Mutating a Minibinder Against an Actinomycete GAF Domain Protein

The target is a GAF domain-containing protein from Actinomycetes, possibly just one domain of it.

Target sequence: MSGPDTRVTRVFVELADTLVADFDLIDFLHGLAARCVELLAVDAAGLLLADAHGVLNVVAASDEQARLLELLQLQNEEGAAIDCYRLGRPVQCADLSQAPQWPSFSRAAQDAGYQAVVAVPMRLRDDIVGAVNLFAATAGELGEERISVGQALADIATIGILHERTLRRHEVLVEQLQTALTSRITIEQAKGVLAERLGIGVEDAFVALRLYARSHRRRLAEVALSVVERRPEGDDVVAAYLRAH

Starting minibinder, 67 residues: RIEEAFKDIVELAFSGKLNPESFEEIIKDLTHEEVKELLERFVEYFVKNGEFDKAVQVILLFLIIFS

All structures and binding outcomes here are computed predictions, not measurements.

The binder rests on the target through helices 3 and 4. Its Val43, Val47, Ala55 and Ile59 gather around target Phe12, while its Phe62 and Leu63 meet target Val20. Binder Phe52, Val56 and Leu60 follow the helical stretch from target Glu145 to Ile159.

Each design is built from and compared with the template, the best design so far. Target residues are labelled as such; all others are the binder's.

Design 1. K36M/I59V/I65L changes Lys36, which grazes target Asp17, Ile59, which lies against target Phe12 and Ala16, and Ile65, which has no stable contact. According to the structural model, these mutations greatly decrease binding. The variant cannot be placed reliably. Shortening a central side chain or removing a positive charge near the aspartate could be responsible. The starting design remains the template.

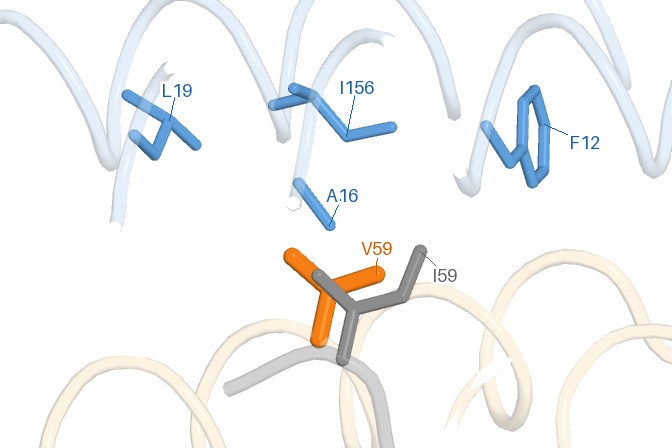
I59V beside target Phe12, Ala16, Leu19 and Ile156, with the old side chain gray, the new one orange and target residues blue. Here and below, any dashes link polar atoms that lie close in one sampled model; the discussion ignores those that don't recur across predictions.

Design 2. V47N/L63T replaces Val47, which touches target Asp5, Val8 and Phe12, and Leu63, which touches target Leu19 and Val20. The variant is predicted to bind far worse. No dependable pose emerges, perhaps because these short polar side chains cover the largely hydrophobic patches poorly.

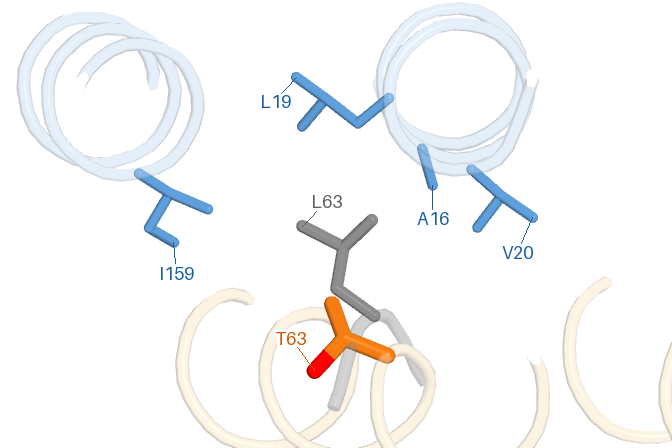
L63T laid onto the template's pose, near target Leu19, Val20 and Ile159.

Design 3. K36R/F52Y alters Lys36, just within reach of target Asp17, and Phe52, which rests on target Glu145, Ser148 and Val149. Basically, the pair pushes predicted binding upward. Arg36 forms a salt bridge with target Asp17, while Tyr52 keeps the ring's contacts and adds a hydrogen bond to target Glu145. Both supply a partner for an acidic group, so either may contribute. This becomes the template.

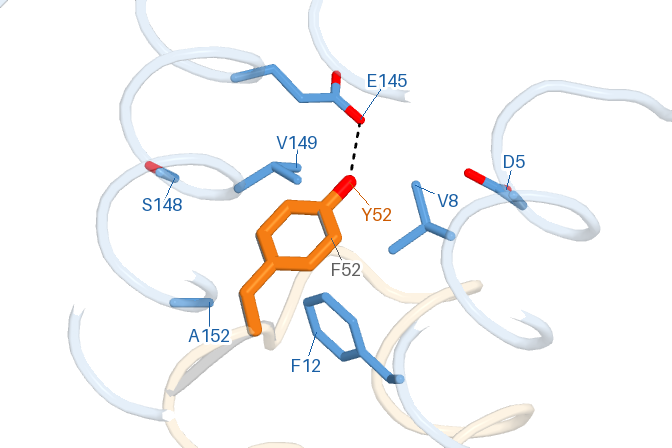
F52Y among target residues including Glu145, Ser148 and Val149.

Design 4. E40K/I64E changes Glu40, which leans on target Val13, and Ile64, which has no lasting contact. If the binder takes on both, its engagement is expected to be impaired. Lys40 gains a salt bridge to target Asp17, but Glu64 only brushes target Arg125, and Val43, Val47 and Ala55 lose some packing. The cost of replacing a hydrophobic residue with a charge may outweigh the new bridge.

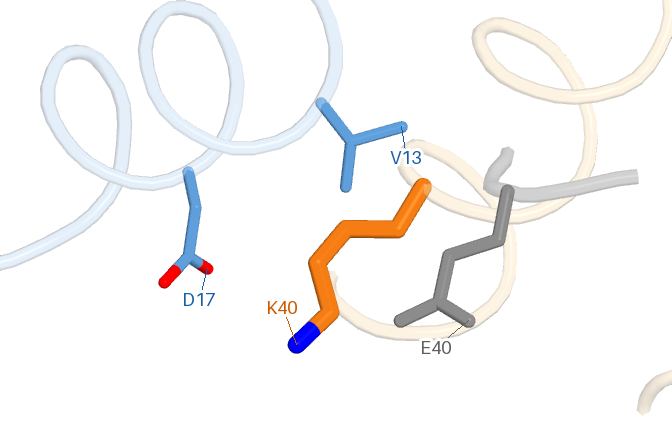
E40K with target Val13 and Asp17.

Design 5. K48E/F62H replaces Lys48, which skims target Asp5, and Phe62, which covers target Ala16 and Val20. The predicted consequence is that binding improves. Glu48 reaches target Met1, and His62 retains the contact with target Val20. A smaller, more polar ring may suit this spot, though the contacts do not clearly explain the gain. Both mutations join the template.

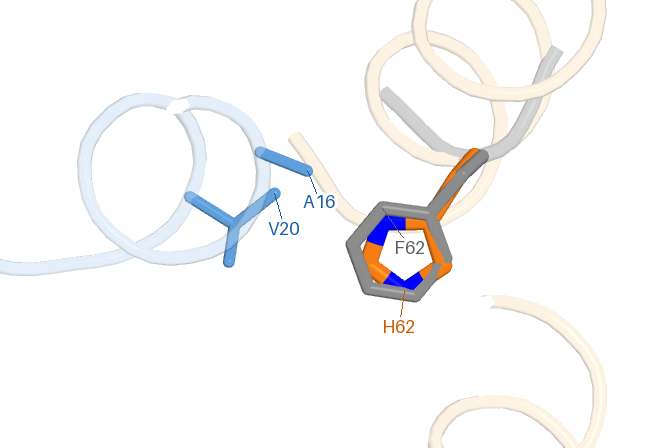
F62H with target Ala16 and Val20.

Design 6. N19T/I59R/L63Q changes Asn19, a loop residue without steady contact, Ile59, against target Phe12 and Ala16, and Leu63, now against target Leu19 and His163. According to the model, the combination sharply decreases binding. There is no trustworthy pose to inspect, but a long, charged arginine plausibly fits badly in the hydrophobic centre of the interface.

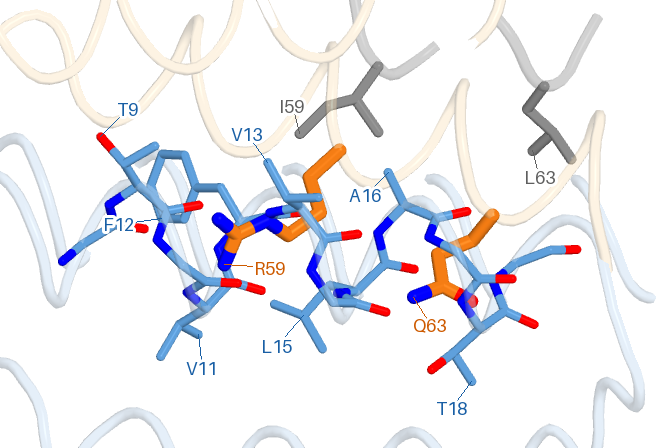
I59R/L63Q laid onto the template's pose, near target Phe12, Ala16 and Leu19.

Design 7. V47F/Y52K replaces Val47, beside target Asp5, Val8 and Phe12, and Tyr52, the hydrogen-bond partner of target Glu145. This variant is expected to bind much worse. Its placement is uncertain. Phenylalanine may crowd a space suited to valine, while lysine lacks the flat ring that covers target Ser148 and Val149.

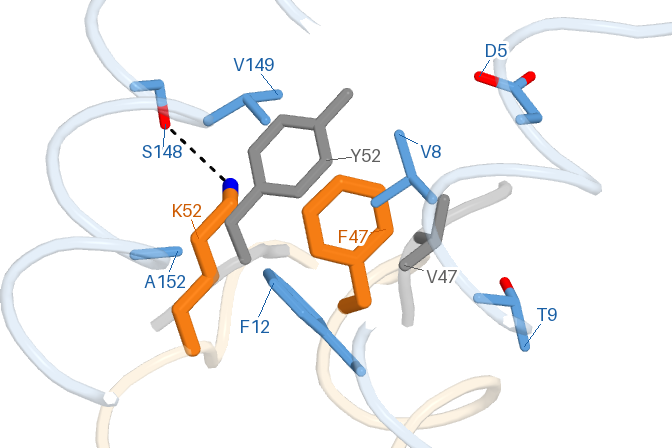
V47F/Y52K near target Val8, Phe12, Ser148 and Val149.

Design 8. E40K/E44A/L63Q alters Glu40, on target Val13, Glu44, lightly touching target Thr9, and Leu63, on target Leu19 and His163. Together, they push computed binding upward. Lys40 keeps its packing and forms a salt bridge with target Asp17, and Ala44 grazes target Thr9 and Val13. Gln63 lies against target Ile159 and hydrogen-bonds to target His163 and the backbone of target Leu19, as its amide can both donate and accept. These polar pairings probably help, and all three mutations enter the template. E40K and L63Q also appear in the poorer designs 4 and 6, so a combination's result is no verdict on each member.

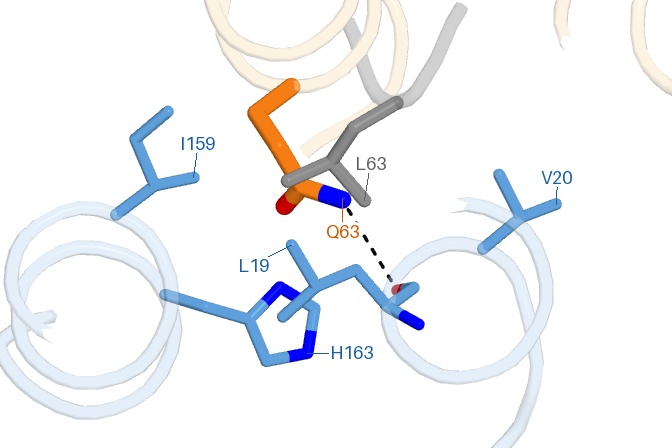
L63Q with target Leu19, Val20, Ile159 and His163.

Design 9. L61Y/I64E replaces two hydrophobic residues on helix 4, neither in steady contact with the target. With these mutations, modelled engagement is severely impaired. The binder shifts, Tyr61 finds no partner, and Glu64 merely skims target Arg125. Arg36, Glu48 and Ile59 lose contacts, although His62 and Gln63 gain some. The original residues may help position the binding helix.

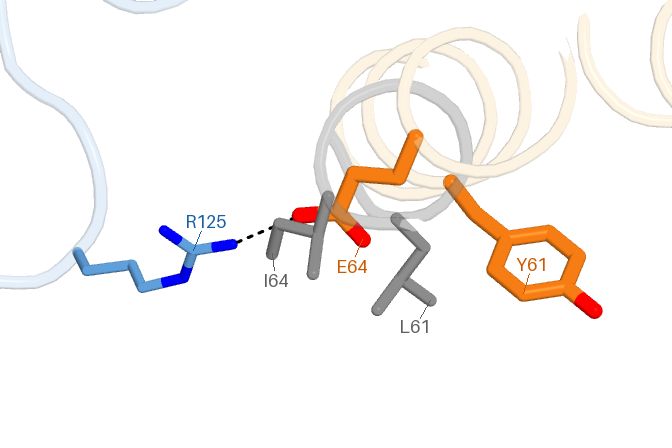
L61Y/I64E with target Arg125.

Design 10. K40F/V56F changes Lys40, bridged to target Asp17, and Val56, seated on target Ala152 and Asp155. The computed consequence is that binding worsens greatly. No convincing complex results. Phenylalanine cannot form the salt bridge at position 40 and may be too bulky at position 56.

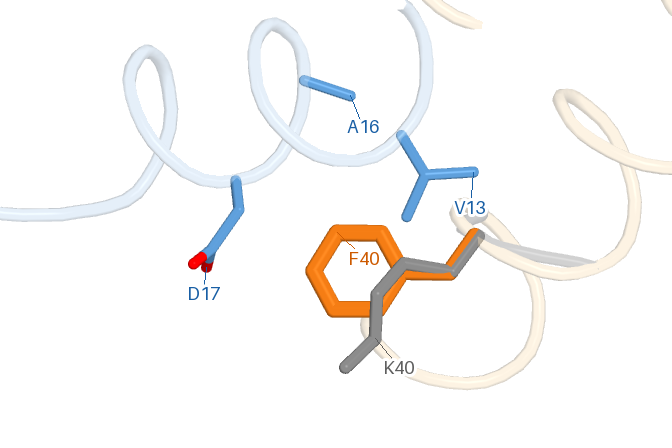
K40F with target Val13, Ala16 and Asp17.

Design 11. E3M/S22T/F42A changes residues in helices 1, 2 and 3 that have no stable target contact. According to the structural model, this leaves binding about the same. The new residues also stay off the target, which likely explains the result, although Leu39 now meets target Ala16. The mutations are not carried forward.

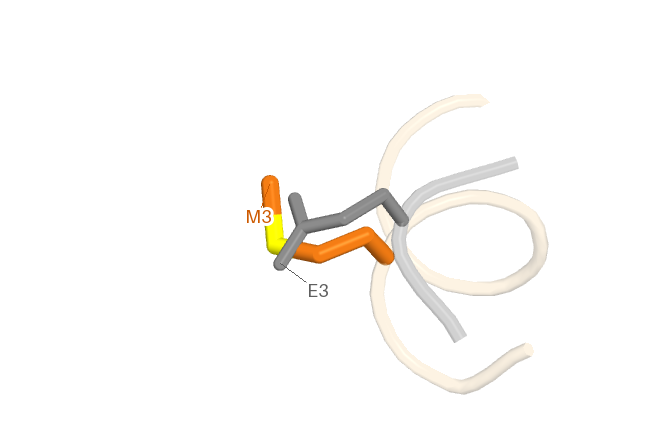
E3M, with no target residue close enough to draw.

Design 12. Y52F/V56A trims Tyr52, on target Glu145, Ser148 and Val149, and Val56, on target Ala152 and Asp155. The variant is predicted to bind worse. Phe52 loses the hydrogen bond and holds only target Val149, while Ala56 scarcely reaches the surface. The missing hydroxyl and the looser packing may both matter.

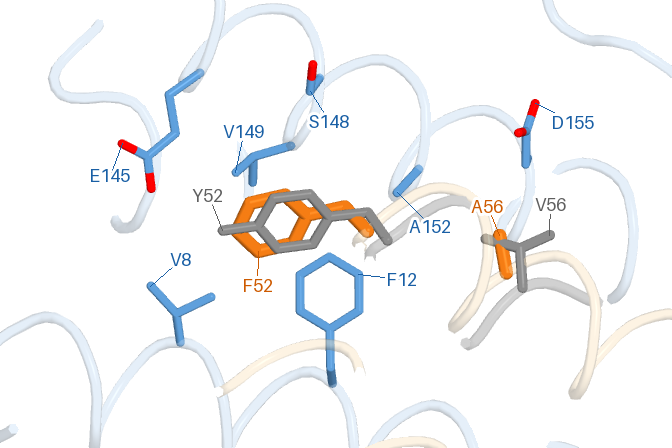
Y52F/V56A near target Glu145, Val149, Ala152 and Asp155.

Design 13. E3M/S22T/Q57M changes Glu3, Ser22 and Gln57, none of which consistently touches the target. Basically, the set pushes predicted binding far downward. The binder moves: Met57 meets target Gln176 and Leu177, and binder Ala13 and Phe14 engage nearby, while Arg36, Glu48 and Ile59 lose contacts. Since the other two mutations are tolerated in design 11, methionine is the likelier cause, perhaps by favoring a competing placement.

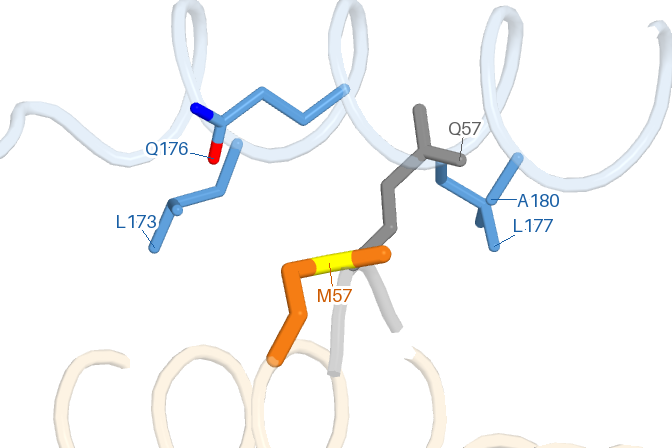
Q57M near target Gln176 and Leu177, with the template laid onto the variant's pose.

Design 14. N19T/L61Y/I64E adds a loop mutation to the pair from design 9, again at positions without steady contact. If the binder takes these on, its engagement is expected to be badly impaired. Thr19 and Tyr61 stay off the target, and Glu64 forms a salt bridge with target Arg125, yet the same contacts disappear as in design 9. A peripheral bridge apparently cannot compensate for disturbing the main interface.

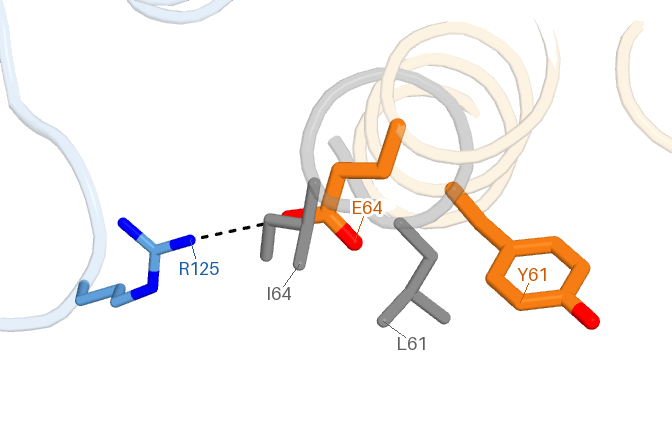
L61Y/I64E beside target Arg125.

Design 15. V47H/E48A replaces Val47, nestled against target Val8, Thr9 and Phe12, and Glu48, now on target Thr9. The modelled consequence is much weaker binding. His47 touches target Asp5 and Val8 but leaves target Phe12, Ala48 makes no lasting contact, and Lys40 loses its salt bridge. Together with the asparagine and phenylalanine variants, this suggests that position 47 needs to be both small and nonpolar.

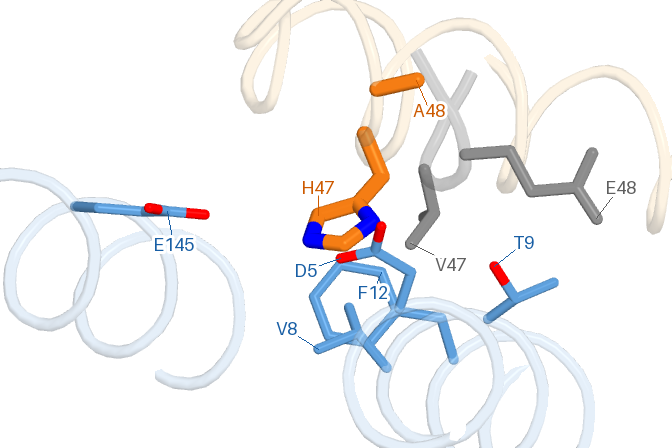
V47H/E48A near target Asp5, Val8, Thr9 and Phe12.

Design 16. K40L/V43Y changes Lys40, on target Val13 and Asp17, and Val43, on target Phe12 and Val13. According to the model, the pair strongly decreases binding. The binder finds no reliable position. Leucine gives up the charge pairing, and tyrosine probably overfills the space beside target Phe12.

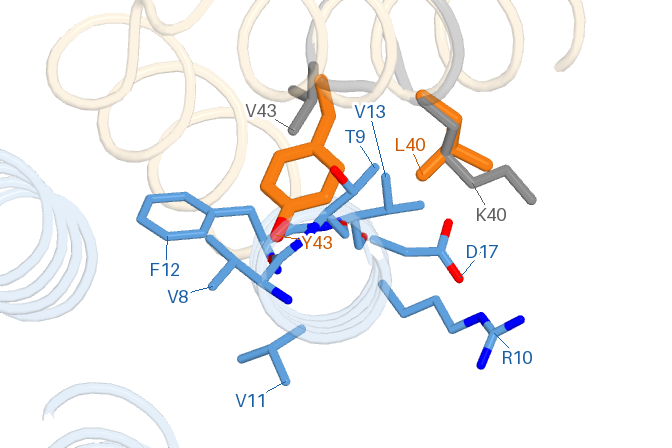
K40L/V43Y laid onto the template's pose, near target Phe12, Val13 and Asp17.

The best overall is design 8, which carries K36R/E40K/E44A/K48E/F52Y/F62H/L63Q. It is predicted to bind far better than the start, with a confidently modelled interface.

Final sequence: RIEEAFKDIVELAFSGKLNPESFEEIIKDLTHEEVRELLKRFVAYFVENGEYDKAVQVILLHQIIFS

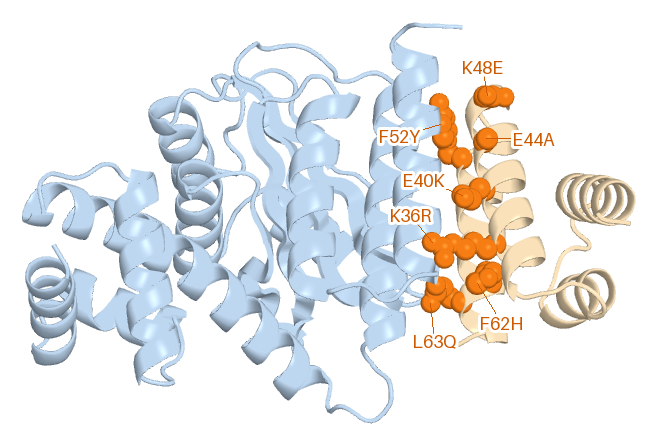
The final complex, with the target pale blue, the binder pale orange and side chains that differ from the start as orange spheres.

Against this target, the predictions favor a compact aliphatic centre: Val43 and Val47 around target Phe12, Val56 on target Ala152, Ile59 against target Ala16, Ile156 and Ile159, and Leu60 on target Ile159. Around it they favor matched polar groups: positive Arg36 and Lys40 for target Asp17, the Tyr52 hydroxyl for target Glu145, and the Gln63 amide for target His163 and the target Leu19 backbone. Glu48 and His62 complete the rim at target Thr9 and Val20.

Because the mutations come in groups, individual preferences remain inferences. The predictions argue against enlarging, shrinking or adding polarity to the central side chains, and against removing the partners of the target's acidic residues. They also favor keeping Gln57, Leu61 and Ile64, since designs that alter them gain new contacts at the expense of established ones.